# Reading an Interface One Mutation at a Time: A Minibinder Against an RNase H Domain

## The two proteins and the site

The target is an RNase H type-1 domain-containing protein from Bacillaceae. Domains of this family cut the RNA strand of RNA–DNA hybrids.

Target sequence: MLEVYTDAATKGNPGPSAIAIVWKKDKQQEVMTEAIGTYSNHEAEFYAVERALQLSIEYYPHEILSFRSDSKVVVDTIEKNYTGNAQFQPYLARITQLADAVPYFFIKWIPEKQNGQADKLARQTLKDM

The binder is a 63-residue minibinder, and its starting sequence is the first template.

Starting binder sequence: QREPNYRINPEKLREYMGIGPEHMEVVTATVAAMELIPDPEEAFRAGEAVLLDFRARIERENQ

The binder meets the target with an N-terminal loop and three helices. The target's side of the site is mixed. Ile64, Tyr104 and Phe106 lie on strands and offer greasy and aromatic surface, joined by Met1 and Pro103 from loops. Charged residues surround them: Arg68 and Lys108 are positive, while Glu79 and Asp100, both on helices, are negative.

In the starting complex, the binder's loop residue Arg7 forms a salt bridge with the target's Asp100 and a backbone-to-backbone hydrogen bond with its Phe105. Binder Asn9, close by, hydrogen-bonds to the backbone of target Asp100 and pairs backbone to backbone with Pro103. On helix 1, binder Tyr16 lies against target His62, Ile64 and Pro103. On helix 3, binder Glu41 forms salt bridges with target Arg68 and Lys108, and binder Phe44 covers target Met1, Ile64 and Tyr104.

Every structure and every binding effect described here was calculated; none was measured at the bench. Each mutant is compared with the template, the best design up to that point, and replaces it only if predicted to bind better.

## Glu41Ser

This mutation replaces a charged residue on the binder's helix 3 with a small polar one. Taken alone, the Glu41Ser variant may well bind the target less tightly than the template, by a plain margin in the prediction. Glu41 forms salt bridges with the target's Arg68 and Lys108 and rests on its Phe106; Ser41 only grazes Phe106. The likely reason is charge: serine has none to offer two positive residues. The template stays as it was.

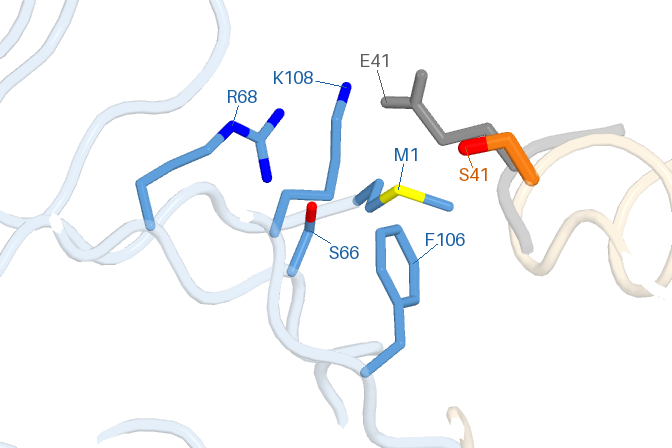
Close-up of Glu41Ser, with the old side chain in gray, the new one in orange and target residues Met1, Ser66, Arg68, Phe106 and Lys108 in blue. Dashes in these pictures mark polar contacts in a single prediction; the description keeps to bonds found in a majority of the models.

## Lys12Val/Leu13Lys/Pro40Ala/Phe44Tyr

Two of these mutations fall on the binder's helix 1 and two on helix 3. Predicted outcome of Lys12Val/Leu13Lys/Pro40Ala/Phe44Tyr: strongly destabilizes the complex with the target. In the template, Lys12 packs against target Val102 and Pro103, and Leu13 lightly touches Pro103. Pro40 gives a backbone hydrogen bond to Tyr104 and leans on Phe106, while Phe44 covers Met1, Ile64 and Tyr104. For the mutant, the model finds no placement it can trust, so there are no new contacts to compare. Four changes made at once cannot be told apart, and the template is kept.

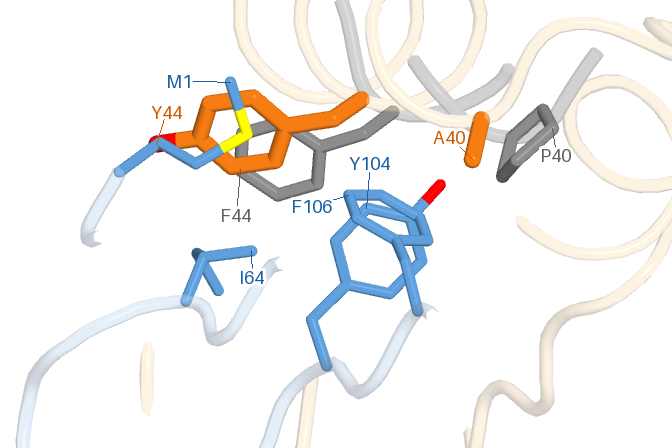
Close-up of Phe44Tyr and Pro40Ala, with target residues Met1, Ile64, Tyr104 and Phe106.

## Pro4Tyr/Asn5Asp/Leu13Pro/Glu41Leu

Here two loop residues, one helix 1 residue and one helix 3 residue of the binder change together. The Pro4Tyr/Asn5Asp/Leu13Pro/Glu41Leu variant — drop; it is predicted to bind the target far worse. In the template, Asn5 packs on target Glu79, Pro4 and Leu13 make only slight contacts, and Glu41 holds its two salt bridges. The mutant's pose is too uncertain to read. Leucine at 41 cannot pair with Arg68 and Lys108, which may contribute, but the group does not isolate it. The template does not change.

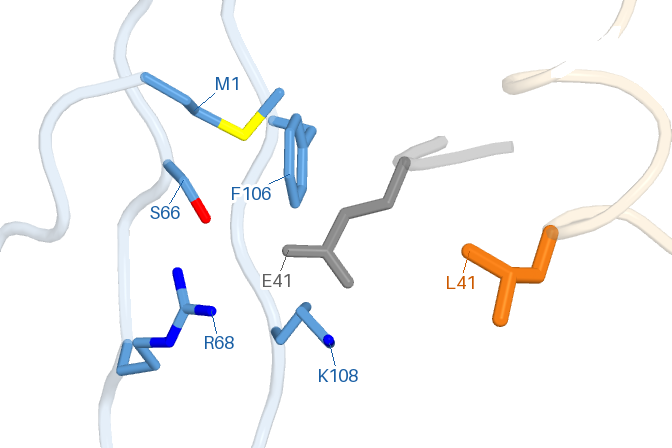
Close-up of Glu41Leu, the variant laid onto the earlier design's pose, with target residues Met1, Ser66, Arg68, Phe106 and Lys108.

## Arg2Tyr

Residue 2 sits near the start of the binder's N-terminal loop. Arg2Tyr is expected to leave binding about as it is. Neither the arginine nor the tyrosine keeps any steady contact with the target, so exchanging a charged chain for an aromatic one probably changes little at the interface. With no gain to carry forward, Arg2 remains in the template.

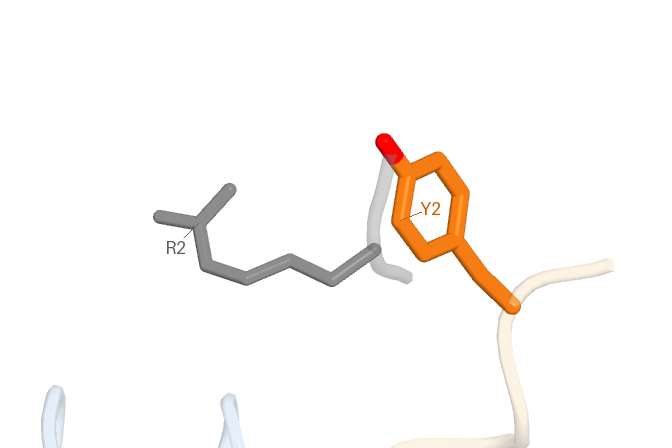
Close-up of Arg2Tyr, the old binder laid onto the new pose, with no target residue close enough to be drawn.

## Asn5Ser

This loop mutation trades one small polar residue for a smaller one. Taken alone, the Asn5Ser variant may well bind the target much more tightly than the template, according to the prediction. Yet the listed contact is the same before and after: Asn5 packs against the target's Glu79, and so does Ser5. The contacts therefore do not explain so large an effect. Ser5 enters the template.

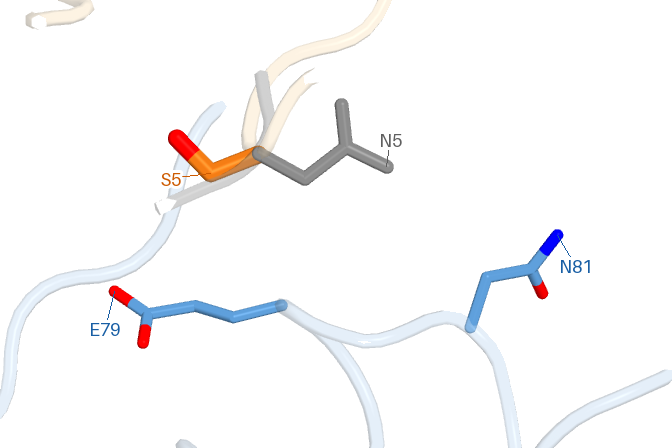
Close-up of Asn5Ser, with target residues Glu79 and Asn81.

## Tyr6Ile/Arg7Tyr/Pro40Trp/Ala43Phe

Two neighboring loop residues and two helix 3 residues of the binder change here. Predicted outcome of Tyr6Ile/Arg7Tyr/Pro40Trp/Ala43Phe: severely destabilizes the complex with the target. The template's Tyr6 packs on target Tyr104 and Phe106, Arg7 pairs with Asp100, Pro40 makes its backbone hydrogen bond to Tyr104, and Ala43 lies just within reach of Tyr104. No reliable pose emerges for the mutant. Tyrosine at 7 would give up the positive charge facing Asp100, one plausible factor among four. The Ser5 template stands.

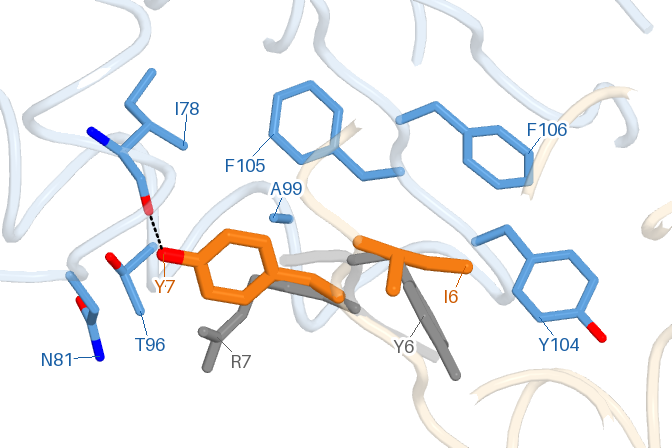
Close-up of Arg7Tyr and Tyr6Ile, with target residues Ile78, Asn81, Thr96, Ala99, Tyr104, Phe105 and Phe106.

## Tyr6Arg

Now loop position 6 of the binder changes by itself, from an aromatic residue to a long, positively charged one. The Tyr6Arg variant — no gain, no loss, as far as the prediction can tell. Tyr6 packs on the target's Tyr104 and Phe106; Arg6 keeps Tyr104 but loses Phe106. Elsewhere, binder Tyr16 gains contact with target His62, and binder Glu41 with Met1. These small gains may offset the loss. A tie is not carried forward, so Tyr6 stays.

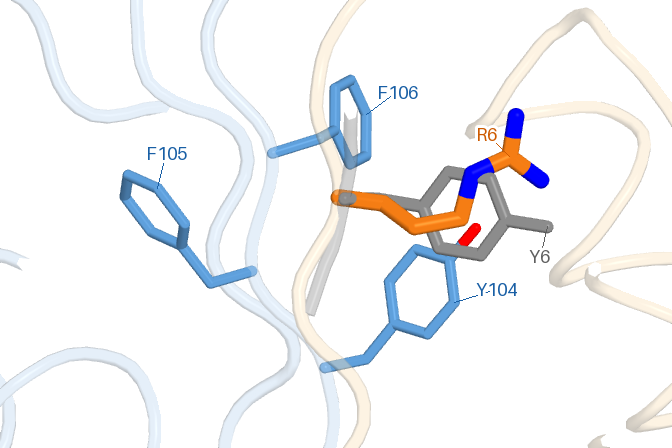
Close-up of Tyr6Arg, with target residues Tyr104, Phe105 and Phe106.

## Pro40Asp

Pro40 stands at the beginning of the binder's helix 3. Pro40Asp is expected to weaken binding severely. Proline packs on the target's Phe106, and its backbone makes a hydrogen bond to Tyr104. With aspartate, the model no longer commits to a pose. One likely reason is polarity, since a charged side chain is a poor partner for the aromatic ring of Phe106. The template keeps Pro40.

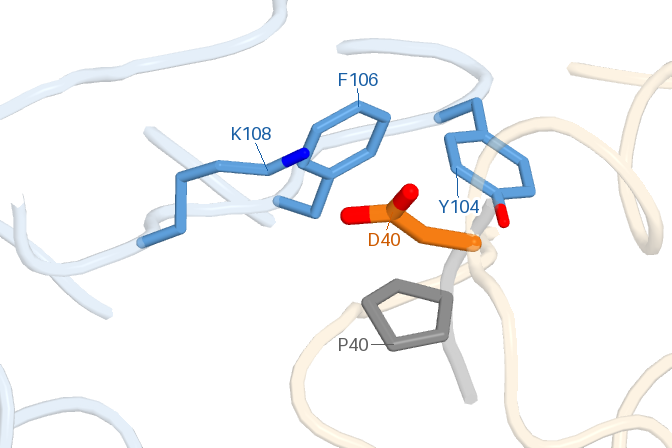
Close-up of Pro40Asp, with target residues Tyr104, Phe106 and Lys108.

## Glu3Ser/Arg7Val/Tyr16Ser/Ala43Phe

This mutant alters two loop residues, one on helix 1 and one on helix 3 of the binder. Taken together, the Glu3Ser/Arg7Val/Tyr16Ser/Ala43Phe changes may well make the binder hold the target far less tightly than the template, the model predicts. Glu3 has no steady contact to lose, but Arg7 has its salt bridge with target Asp100, and Tyr16 packs on Ile64 and Pro103. The mutant's pose cannot be trusted. Valine lacks the charge to pair with Asp100, which may matter, though the four effects remain entangled. Nothing is carried forward.

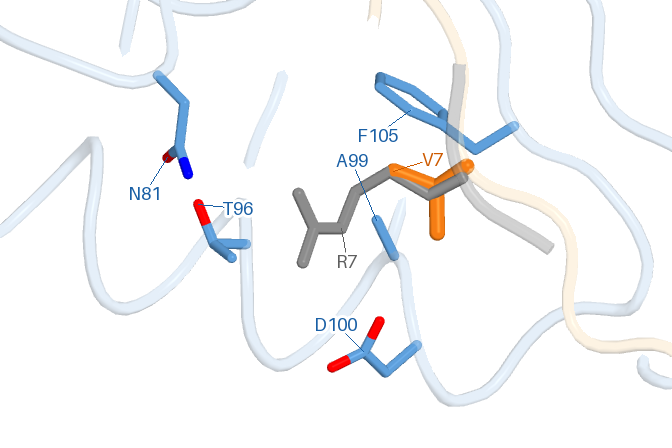
Close-up of Arg7Val, with target residues Asn81, Thr96, Ala99, Asp100 and Phe105.

## Asn9Ile

Asn9 lies at the end of the binder's N-terminal loop. Predicted outcome of Asn9Ile: destabilizes the complex with the target by a large margin. Asn9's side chain hydrogen-bonds to the backbone of target Asp100, and its own backbone pairs with that of Pro103. Ile9 holds no steady contact, and binder Arg7 no longer packs on target Phe105. Isoleucine's side chain cannot hydrogen-bond, which probably accounts for much of the damage. Asn9 remains in the template.

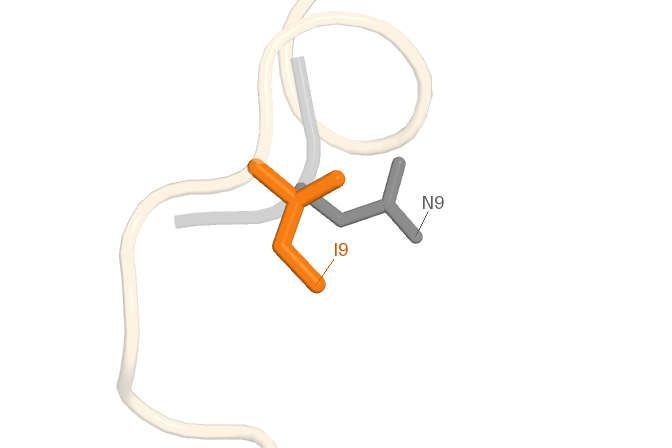
Close-up of Asn9Ile, the old binder laid onto the new pose, with no target residue close enough to be drawn.

## Ala43Trp

Ala43, on the binder's helix 3, comes just close enough to brush the target's Tyr104. The Ala43Trp variant — drop; it is predicted to bind the target far worse. No dependable pose survives the change, so the new contacts are unknown. Size is the probable problem: tryptophan is far bulkier than alanine, and the space here may not admit it. The template retains alanine.

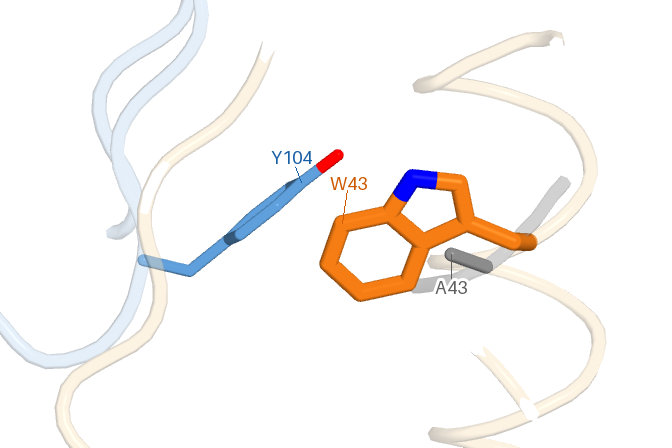
Close-up of Ala43Trp, with target residue Tyr104.

## Phe44Leu

One turn or so along from Pro40, this helix 3 mutation swaps an aromatic side chain for a smaller greasy one. Phe44Leu is expected to improve binding by a plain margin. Phe44 packs on the target's Met1, Ile64 and Tyr104, whereas Leu44 keeps Ile64 and Tyr104 and gives up Met1. A contact is lost, so the contacts do not explain the gain. Leu44 joins Ser5 in the template.

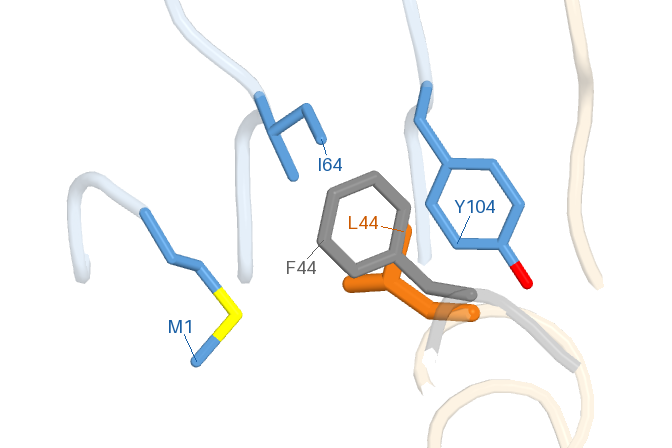
Close-up of Phe44Leu, with target residues Met1, Ile64 and Tyr104.

## Pro4Arg/Tyr6Arg/Tyr16Phe/Leu44Phe

Two loop mutations combine with one on helix 1 and one on helix 3, the last restoring the binder's original Phe44. Taken together, these changes may well make the binder hold the target more tightly than the template, by a plain margin in the prediction. Arg4 gains a backbone-to-backbone hydrogen bond with target Glu79. Arg6 keeps Tyr104 but not Phe106. Phe16 adds His62 and Glu63 to Ile64 and Pro103, and Phe44 regains Met1. Binder Leu13 now packs on target Pro103 and Glu41 on Met1, while binder Glu3 sits near the like-charged Glu79. The wider greasy contact may help, but no single mutation can claim the gain. All four enter the template.

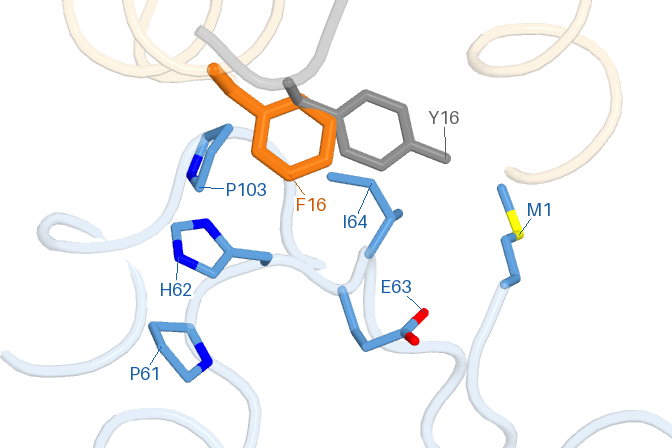
Close-up of Tyr16Phe, with target residues Met1, Pro61, His62, Glu63, Ile64 and Pro103.

## Arg45Asp

This mutation reverses the charge of a residue on the binder's helix 3. Predicted outcome of Arg45Asp: leaves the complex with the target about unchanged. Both arginine and aspartate make only a glancing contact with the target's Met1. Met1's side chain is uncharged, so the sign of the charge opposite it probably matters little. Arg45 stays in the template.

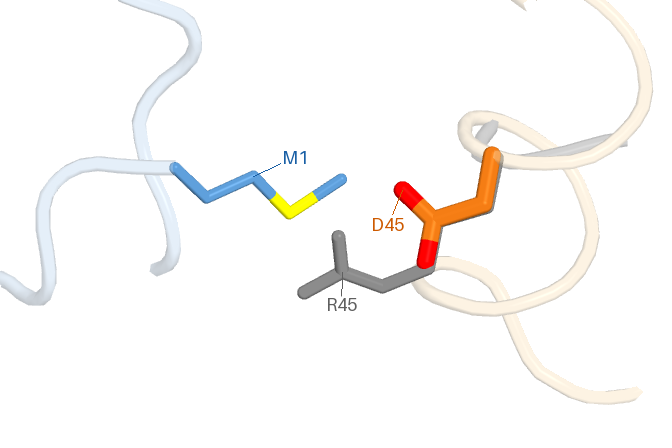
Close-up of Arg45Asp, with target residue Met1.

## Glu41Tyr

Position 41 on the binder's helix 3 now receives a large aromatic residue. The Glu41Tyr variant — drop; it is predicted to bind the target far worse. Glu41 packs on target Met1 and Phe106 and forms salt bridges with Arg68 and Lys108. Tyr41 keeps only Met1. Tyrosine offers bulk but no negative charge, and the loss of both salt bridges is the likeliest reason. The template keeps Glu41.

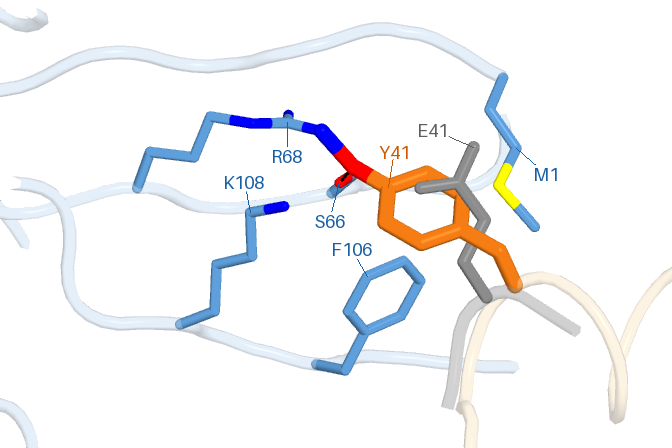
Close-up of Glu41Tyr, with target residues Met1, Ser66, Arg68, Phe106 and Lys108.

## Arg4Val/Arg6Gln/Ile8Met/Leu13Met

Three loop residues and one helix 1 residue of the binder change together. Arg4Val/Arg6Gln/Ile8Met/Leu13Met is expected to weaken binding severely. Val4 loses the backbone hydrogen bond with target Glu79, and Gln6 loses the packing on Tyr104. Met8 and Met13 keep their predecessors' contacts, with Tyr104 and Pro103 respectively. Binder Met34 also lets go of Tyr104, though Pro40 now packs there. The losses at 4 and 6 fit the result, but the group cannot say which counts. The template is unchanged.

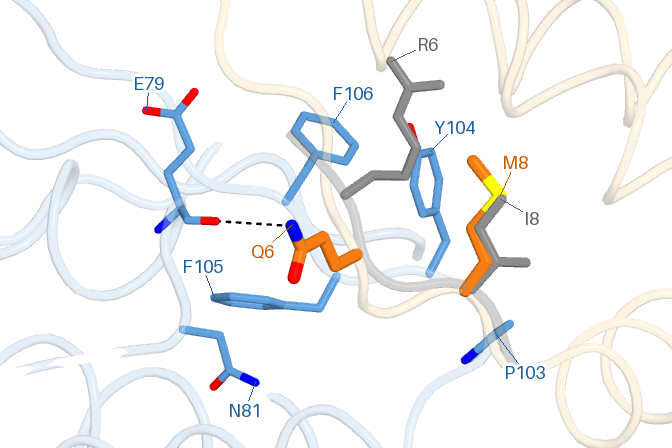
Close-up of Arg6Gln and Ile8Met, with target residues Glu79, Asn81, Pro103, Tyr104, Phe105 and Phe106.

## Glu3Asn/Phe16Tyr/Glu41Ala/Ala43Pro

One loop residue, one helix 1 residue and two helix 3 residues of the binder change here. Taken together, these mutations may well make the binder hold the target far less tightly than the template, by prediction. Tyr16 gives up Glu63 but keeps His62, Ile64 and Pro103. Ala41 loses both salt bridges, and Pro43 packs on Tyr104, while the backbone hydrogen bond from binder Pro40 to Tyr104 disappears. Ser5 gains a backbone hydrogen bond with target Ile107, evidently not enough to compensate. Alanine's lack of charge at 41 is a likely contributor, not a proven one. The template holds.

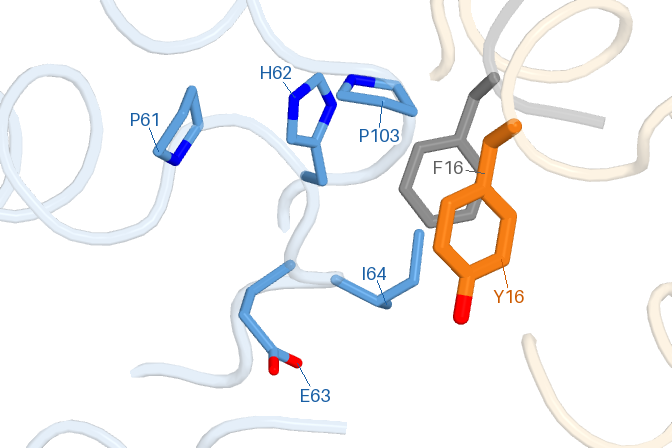
Close-up of Phe16Tyr, with target residues Pro61, His62, Glu63, Ile64 and Pro103.

## Met34Phe

Met34 is the binder's helix 2 contact with the target. Predicted outcome of Met34Phe: destabilizes the complex with the target by a large margin. Both methionine and phenylalanine pack on the target's Tyr104. The one other listed change is that binder Glu3 no longer sits close to the like-charged Glu79, which should not hurt. The contacts leave this result unexplained. Met34 stays.

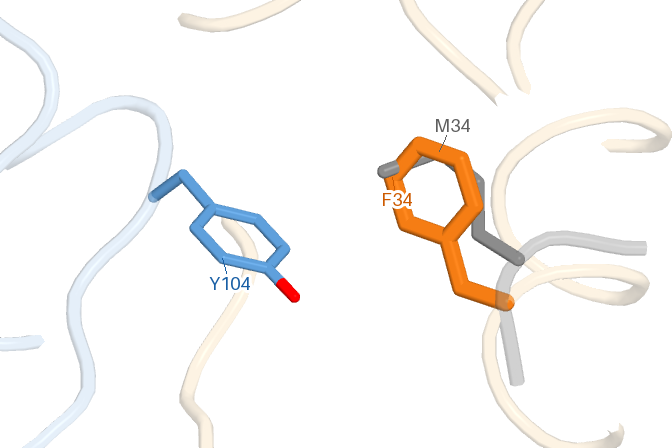
Close-up of Met34Phe, with target residue Tyr104.

## The final design

The best design is the Pro4Arg/Tyr6Arg/Tyr16Phe/Leu44Phe mutant built on the Ser5 template. Relative to the starting binder it carries Pro4Arg, Asn5Ser, Tyr6Arg and Tyr16Phe, with Phe44 back in place. It is predicted to bind far better than the start, through a confidently modelled interface.

Final binder sequence: QRERSRRINPEKLREFMGIGPEHMEVVTATVAAMELIPDPEEAFRAGEAVLLDFRARIERENQ

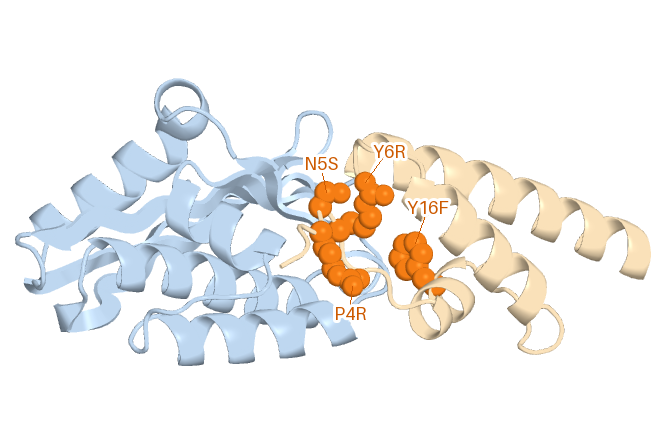
The whole final complex, with the target in pale blue, the binder in pale orange and the side chains that differ from the start as orange spheres.

## What this target wants from a binder

The predictions favor a negative charge at binder position 41, facing target Arg68 and Lys108. Serine and tyrosine each fail there alone, and leucine and alanine appear only in failing groups. They also favor asparagine at 9, whose side chain reaches the backbone of target Asp100. Arginine at 7 suits Asp100's charge, though its replacements were tried only in groups.

Against the target's greasy and aromatic surface, proline at 40 and methionine at 34 are favored; aspartate at 40 and phenylalanine at 34 each fail alone. Position 44 accepts phenylalanine or leucine, with the better choice unsettled. Phenylalanine at 16 belongs to the best design, but its own share is unknown. Position 43 should stay small: tryptophan fails alone, and phenylalanine and proline only in company.

In the loop, serine at 5 is strongly favored, for reasons the contacts do not show. Arginine at 4 comes with a backbone hydrogen bond to target Glu79, but its value is not isolated. Position 6 takes tyrosine or arginine about equally when tested alone. Positions 2 and 45 barely meet the target, and the single change tried at each matters little. What to avoid, then, is losing the charge at 41, putting a greasy side chain at 9, a charge at 40, or bulk at 43.